User: Here is a 70-residue minibinder and its target, a pyridoxamine 5'-phosphate oxidase putative domain-containing protein from Rhodocyclales.

Target: MPDQPPSVPSAAPESPIDAEHAAFIATAGASISVGSSSADLLPSITRGIGCRIAPDRSRISVFVAADQARELLDDVRATRRIAVVFSEPHSHRTLQIKGRDAVVESLEPGDRERIERYRTAFTAELGAIGFGPLFTHALIDSGGGDVVALAFTPCAAFDQTPGPRAGEPLANAK

Starting design: MEVPFFLRIEKNPDGNFSGHLIFYVSKDLSDEERAEVYKQNRDKLYELQKEFFAQAGIEVDGVELVFKLI

Co-folded model of the target and the binder:
């Protein structure tokens, strides 16, 4: 009998994120922005407070405070569109990941610990660039309300890291 | 207390757009004052991003919100 075909590779080669991207989004304490849109392309935006990524990189779950994300949750339920931007505060390294199958889910066991590790890591990142814990709390406080997960299959990813001085301040542009 | 900000829009190689909204925060403010400035401006920062993407007809894109001390 001829040799059996090899098993499917352990990596998820159809996923647009590789292992290095996955390590970045899992550990960096990055600023997380989440976007969706209605059927009429009216955008919605909220802040993420952590994520979980499947070991094979086939799924990402991003955590959001439900009360702060009401418009976005409605849009995800209606259109299943999602874009998530991870940006490391000290380097401005930026990765955007998109999905078209997003669903709203309850947290899984271990997700509360992932959220707390994220809050700690993000606080350290902002501290390193001069922002204190009260500022950081204003960004990531869930207000004691429900936290939900937005689970999706990554279908596209983009390195959006600006050049060394991209976004240079127009300090008097007001 | 007015806080300067700058919205930069780039066209990605795939034809989509990226927004980079930079929120400039004064080095002269305390931690508590900076938190209050963010809370007072958060909705406006998001509304500017949403207005751009709505007018552009973009199916879905993300926006980076960047914080810098000046």
């Amino acid at each position: 009998m001829p040799d059996q075909p090899p098993s499917v590779p352990s990596a998820a080669p159809e996923s647009p994120i590789d292992a290095e991207h996955a390590a970045f989004i899992a550990t960096a304490g990055a600023s997380i922005s989440v976007g969706s849109s209605s059927a009429d392309l009216l955008p919605s935006i909220t802040r993420g407070i952590g994520c979980r990524i499947a070991p094979d990189r086939s799924r990402i779950s991003v955590f959001v405070a439900a009360d702060q994300a009401r418009e976005l949750l409605d849009d995800v339920r209606a259109t299943r569109r999602i874009a998530v931007v991870f940006s490391e505060p000290h380097s401005h390294r930026t990765l955007q990941i998109k999905g078209r199958d997003a669903v709203v889910e309850s947290l899984e066991p271990g997700d509360r610990e992932r959220i707390e590790r994220y809050r700690t890591a993000f606080t350290a990142e902002l501290g390193a660039i001069g922002f204190g814990p009260l500022f950081t709390h204003a960004l990531i406080d869930s207000g004691g309300g429900d936290v939900v997960a937005l689970a999706f299959t990554p279908c596209a990813a983009f390195d959006q890291t600006p050049g060394p001085r991209a976004g240079e301040p127009l300090a008097n542009a007001k | 207390m007015e806080v300067p900000f700058f919205l930069r829009i780039e066209k990605n190689p795939d034809g989509n757009f990226s927004g980079h909204l930079i929120f400039y925060v004064s080095k002269d403010l305390s931690d508590e004052e900076r938190a209050e400035v963010y809370k007072q401006n958060r909705d406006k920062l998001y509304e500017l991003q949403k207005e751009f993407f709505a007018q552009a007809g973009i199916e879905v894109d993300g926006v980076e919100l960047v914080f810098k001390l000046i």

How does the design sit?

Expert: The binder's helix lies against target Leu134, Phe135 and Ala138 near one end, and Pro43 and Ile45 near the other. The following loop, binder Glu59 to Val63, forms backbone hydrogen bonds with the target's strands. The binder's own strands reach target Phe131, Phe158 and Gln160. All structures here are predicted, and every change in binding is a computer model's assessment of them, not a measurement.

User: Assuming Y38H+K50V+K68E were built, would it beat the parent sequence, meaning the best design so far?

Expert: Probably not; it is predicted to fall far short, with no reliable binding arrangement. In the parent, binder Tyr38 covers target Phe135, Ala138 and Leu139, Lys50 forms a salt bridge with target Glu71, and Lys68 is peripheral. Histidine offers less hydrophobic surface and valine cannot pair charges, so either could contribute.

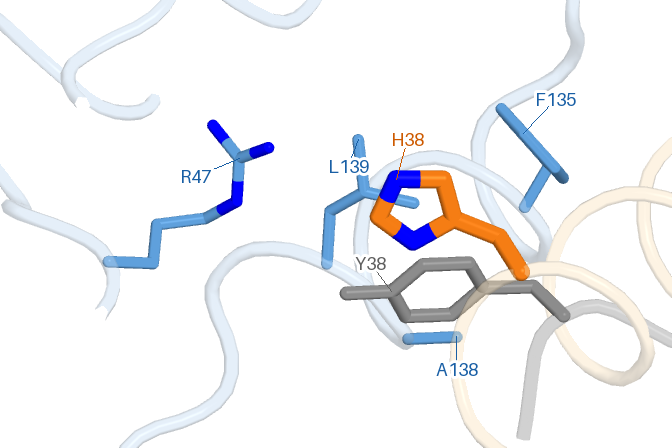
Y38H overlaid on the parent's pose near target Phe135, Ala138 and Leu139, with the old side chain gray, the new orange and target residues blue. These views use one predicted model apiece and draw its polar contacts as dashes; the text goes by what most predictions agree on, which may be fewer bonds.

User: What happens to binding with Y38R+V60A?

Expert: Predicted binding drops sharply, and no convincing complex emerges. Binder Val60 normally nestles among target Ser36, Arg81, Ile82 and Ala83. Alanine would fill less of that space, while arginine at binder position 38 would bring charge to a hydrophobic patch.

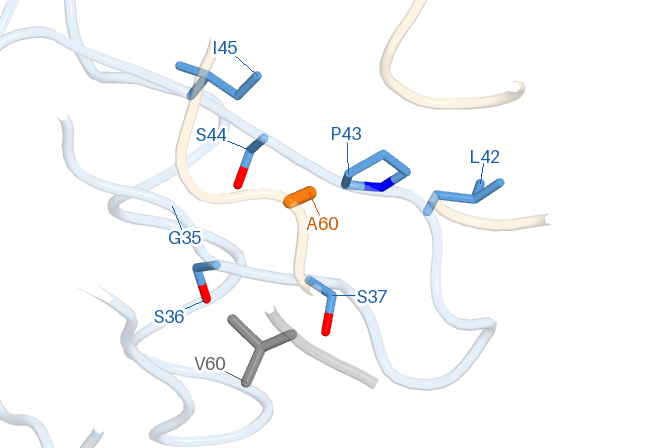
V60A overlaid on the parent's pose near target Gly35, Ser36 and Ser37.

User: Does R34E+I58K bind more tightly or more loosely than the parent sequence?

Expert: Far more loosely, by prediction, with no dependable placement. Binder Arg34 hydrogen-bonds to the backbone of target Gly130 and leans on Phe135; glutamate cannot donate that bond. Binder loop residue Ile58 only grazes target Leu41, but its replacement may also matter.

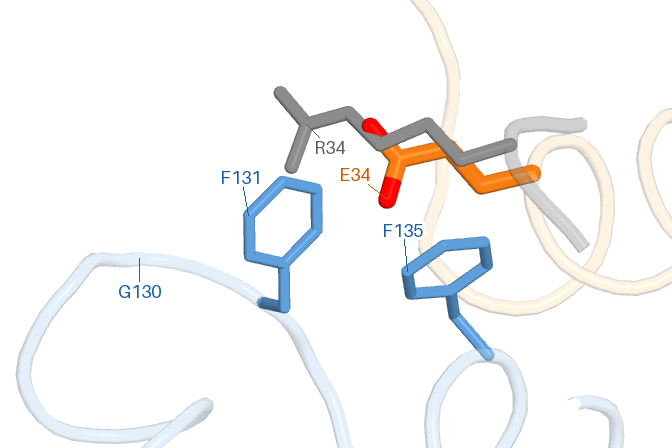
R34E beside target Gly130, Phe131 and Phe135.

User: True or false: E64I+F67L weakens binding.

Expert: False; predicted binding barely shifts, and the parent stays. On the binder's third strand, Ile64 still touches target Thr94 but lacks glutamate's hydrogen bonds to it and Ser87. Binder Leu67 keeps target Phe131 and Phe135, trading Leu139 for Leu126. Both substitutions may be tolerated, or their effects may cancel.

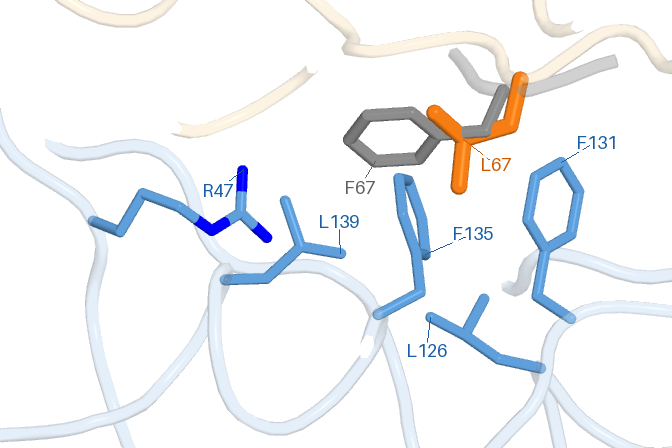
F67L among target Leu126, Phe131, Phe135 and Leu139.

User: Would A35E+E59S outdo the parent sequence?

Expert: Probably not; it is predicted to be much weaker, without a credible docked structure. Binder Ala35 sits against target Leu134, an awkward neighbor for a larger, charged side chain. Binder Glu59 forms salt bridges with target Arg81 and Arg100, which serine cannot replace.

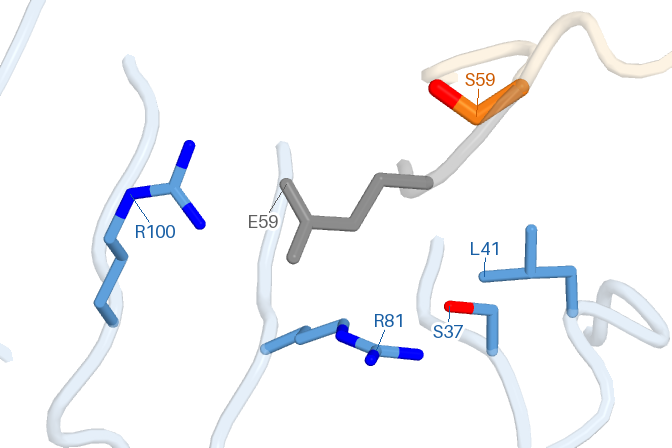
E59S overlaid on the parent's pose near target Ser37, Leu41, Arg81 and Arg100.

User: What does D14G+V63G+E64D do to binding?

Expert: Predicted binding decreases, and the binder shifts. Its Gly14 loses target Phe158, Gly63 bonds through its backbone to target Lys98 instead of Ser33, and Asp64 leaves target Ser87 and Thr94 to pair with Lys98. Binder Glu59 also loses target Ser37 and Arg81. A more flexible loop may be slipping out of alignment.

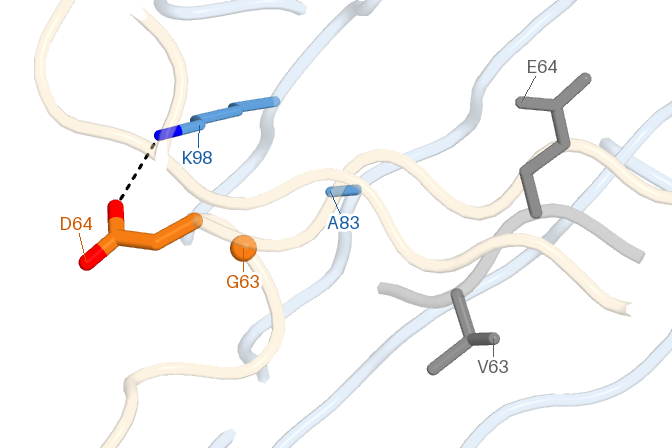
E64D and V63G near target Ala83 and Lys98, with the old binder overlaid on the new pose.

User: Is N12T+V25M+L69Y a tighter or looser binder?

Expert: Looser, in the prediction. Binder position 12 remains marginal, Met25 adds target Phe135 to valine's contact with Phe131, and Tyr69 keeps leucine's contacts with target Gly130 and Phe131 while adding a hydrogen bond to the Gly130 backbone. These gains do not explain the decline.

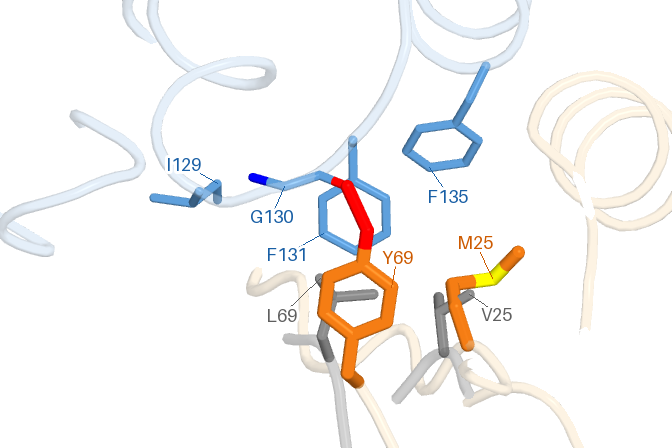
L69Y and V25M beside target Gly130, Phe131 and Phe135.

User: True or false: G62A+F67L makes a weaker binder.

Expert: False; it is predicted to be stronger and becomes the parent sequence. Binder Ala62 keeps glycine's backbone bond to target Gln96, and its added methyl meets target Ser33, Ala83 and Val85. Binder Leu67 again reaches target Leu126, and Glu64 gains a hydrogen bond to target His92. Filling a small gap at position 62 plausibly helps, though neither substitution appears alone.

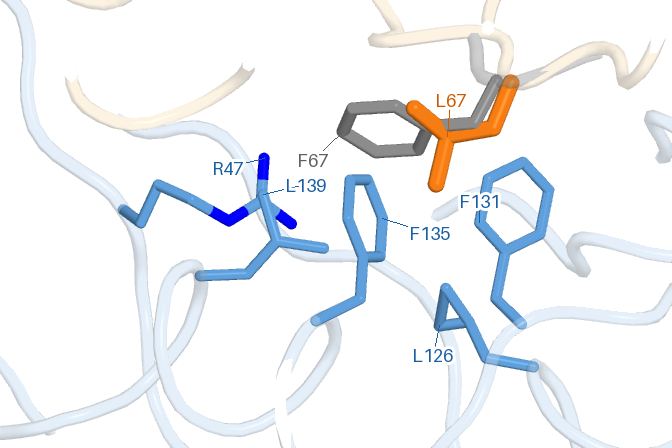
F67L surrounded by target Leu126, Phe131, Phe135 and Leu139.

User: Would R34K+G57F beat this new parent?

Expert: Probably not; predicted binding is far weaker. Binder Lys34 rests against target Phe131 and Phe135 without arginine's bond to Gly130. Binder Phe57 finds no lasting partner, where glycine brushed target Leu41. Binder Lys50 loses target Ile45, and Glu64 loses target His92. Glycine permits backbone angles that phenylalanine resists, so the loop may be strained.

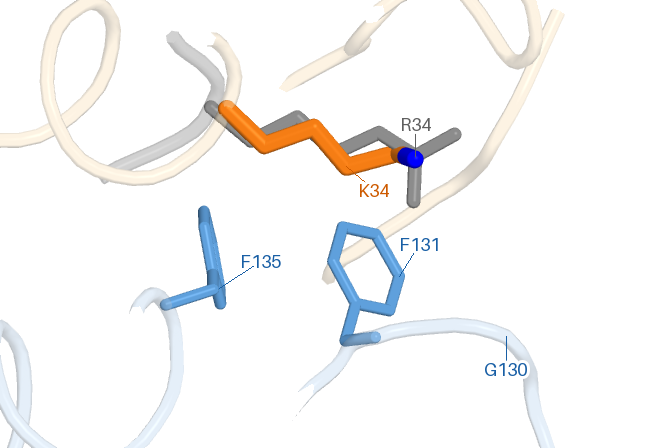
R34K near target Gly130, Phe131 and Phe135.

User: How does binding respond to G57F+V60P?

Expert: It falls steeply in the model, and the binder repositions. Its Phe57 takes over Val60's site among target Ser36, Arg81, Ile82 and Ala83. Binder Pro60, which has no backbone amide hydrogen, loses the bond to target Lys98, and Glu59 loses its bond to target Ser37. Refilling the site apparently cannot make up for a displaced loop.

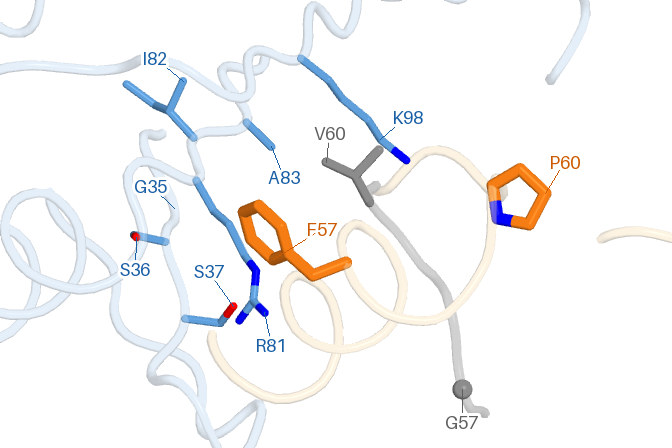
V60P and G57F near target Ser36, Arg81, Ala83 and Lys98, with the old binder overlaid on the new pose.

User: Does S26K+R34K+K39R bind more tightly or more loosely?

Expert: More tightly, by prediction, so all three substitutions carry forward. Binder position 26 has no consistent target contact before or after, Lys34 keeps target Phe135 but drops the Gly130 bond, and Arg39 only skims target Ala138, which lysine lay against. The contacts do not explain the gain. Still, R34K is tolerable here, casting suspicion on G57F in their shared round.

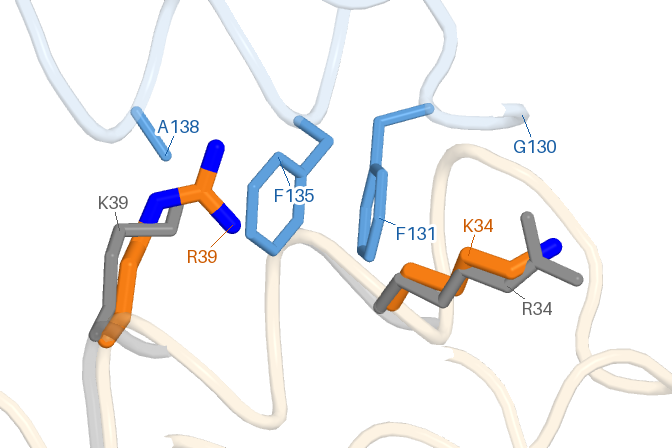
R34K and K39R near target Gly130, Phe135 and Ala138.

User: True or false: E10Q+L69A weakens binding.

Expert: True; it is predicted to be much weaker. Binder Glu10, on the first strand, lies against target Leu170 in the parent, and glutamine loses that contact. Binder Ala69 keeps target Phe131 but no longer reaches Gly130, and Ser18 loses its packing against target Gln160. Thinner contact in both regions may be the cause.

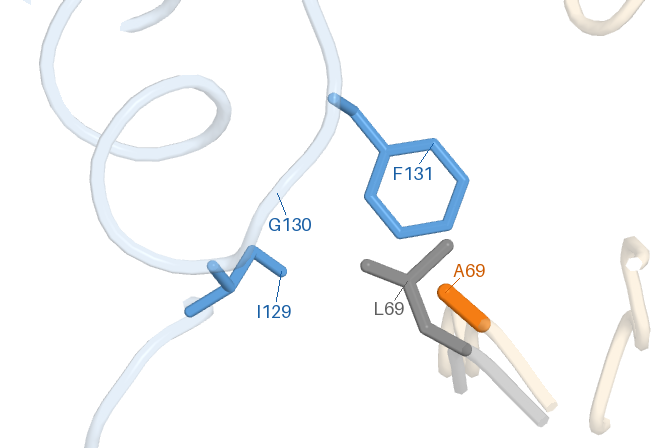
L69A beside target Ile129, Gly130 and Phe131.

User: Would N16V+Y38D+F53L improve on the parent sequence?

Expert: Probably not; it is predicted to fall far behind, with no trustworthy pose. Binder Asn16 normally touches target Phe158, and Phe53 covers target Pro43. Aspartate at binder position 38 would put a short, charged group against hydrophobic residues. Every Tyr38 replacement has fared this way, though always alongside other substitutions.

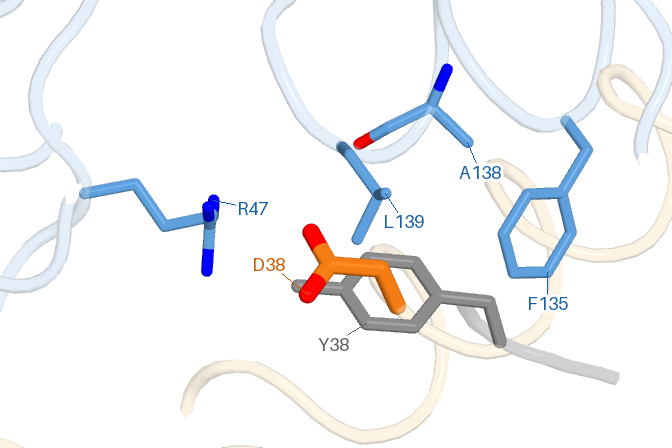
Y38D overlaid on the parent's pose near target Phe135, Ala138 and Leu139.

User: What happens with G57F+E64I?

Expert: Predicted binding decreases greatly. Binder Phe57 makes no stable contact, and Ile64 exchanges hydrogen bonds to target His92 and Thr94 for packing against Val85 and Thr94. Binder Glu59 loses target Leu41, and Ala62 loses target Ala83. Since E64I earlier appeared in a variant that matched its parent, G57F is the likelier cause.

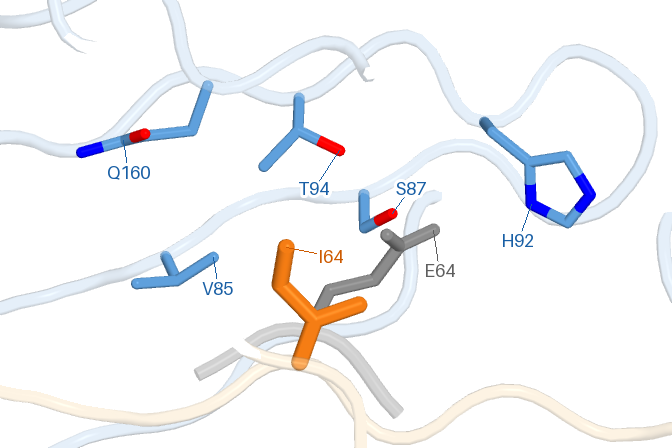
E64I among target Val85, Ser87, His92 and Thr94.

User: Is E32K+E64L tighter or looser than the parent sequence?

Expert: Looser, according to the model. Binder Lys32 largely withdraws from target Leu134. Binder Leu64 touches target Val85 and Ser87 but cannot hydrogen-bond to His92 or Thr94, which may favor glutamate here. Contacts around target Gln160 also rearrange, and binder His20 loses target Pro162.

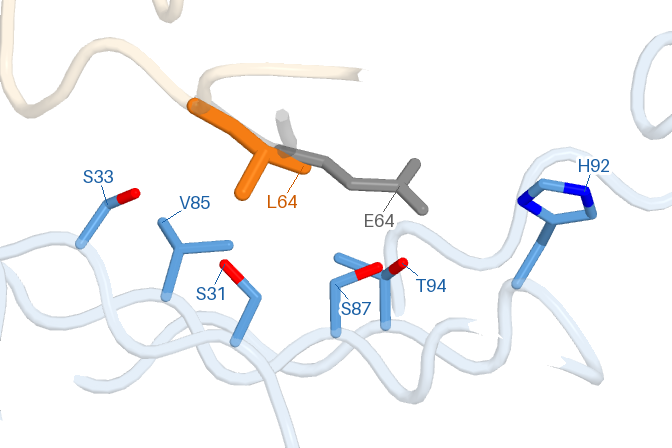
E64L near target Val85, Ser87, His92 and Thr94.

User: True or false: E10Q+L69P gives a weaker binder.

Expert: True; predicted binding is far weaker, and the model cannot place the binder reliably. Binder Glu10's contact with target Leu170 is again at stake. Proline at binder position 69 may distort the strand that holds leucine against target Gly130 and Phe131.

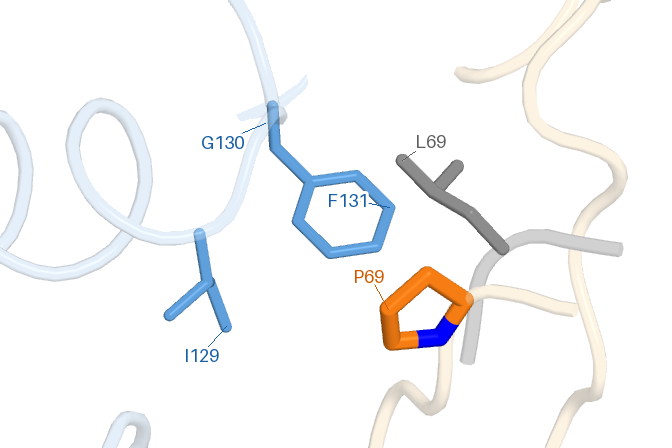
L69P next to target Ile129, Gly130 and Phe131.

User: Would E10Q+S18L+V60P beat the parent sequence?

Expert: Probably not; it is expected to bind much less well. Binder Gln10 leaves target Leu170, while Leu18 keeps target Gln160 and adds Val85. Binder Pro60 abandons valine's site and its bond to target Lys98, moving to Ser37 and Pro43. Binder Asp31 also loses its bond to target Gly132. Proline again seems to dislodge the loop, although E10Q also recurs in weak variants.

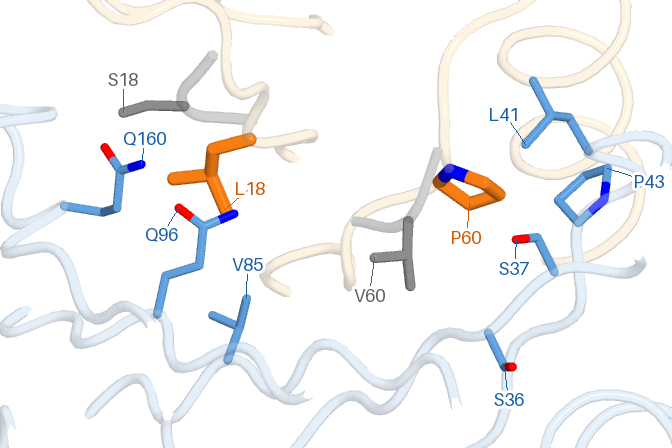
V60P and S18L near target Ser37, Pro43, Val85 and Gln160.

User: Which design is best overall?

Expert: The one carrying S26K+R34K+K39R+G62A+F67L. It has a confidently modelled interface and is predicted to bind far better than the start.

Final design: MEVPFFLRIEKNPDGNFSGHLIFYVKKDLSDEEKAEVYRQNRDKLYELQKEFFAQAGIEVDAVELVLKLI

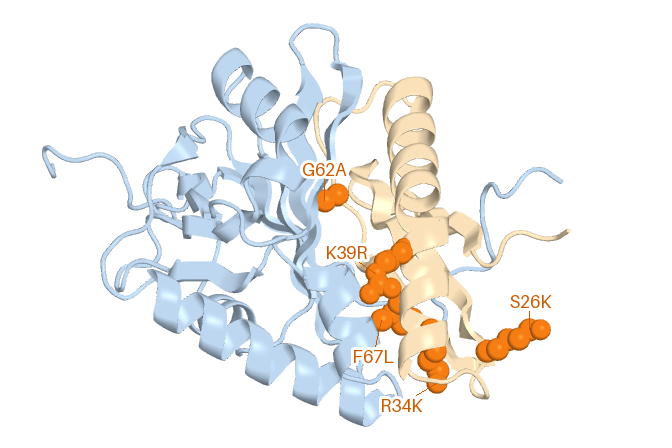
The final complex, with the target pale blue, the binder pale orange and side chains that differ from the start as orange spheres.

User: What does this target want from a binder?

Expert: The predictions favor a loop fitted closely to the target's strands: flexible Gly57, acidic Glu59 facing target Arg81, compact hydrophobic Val60, and small Ala62 against target Ala83 and Val85. Backbone bonds to target Ser33, Ser37, Gln96 and Lys98 align it. Binder Glu64 suits polar target His92 and Thr94, though isoleucine there is tolerated in one combination.

They also favor hydrophobic cover for the target's Leu126 to Leu139 stretch, supplied by binder Val25, Ala35, Tyr38, Leu67 and Leu69, with Asp31 bonding to the target backbone and lysine or arginine at 34. Binder Lys50 pairs with target Glu71, Phe53 covers target Pro43, and Glu10 meets target Leu170.

They disfavor phenylalanine at binder position 57, proline at 60 or 69, shrinking Val60 or Leu69, replacing Tyr38 with polar or charged residues, acids at 34 or 35, and glutamine at 10. Because the substitutions come in combinations, each individual preference remains an inference.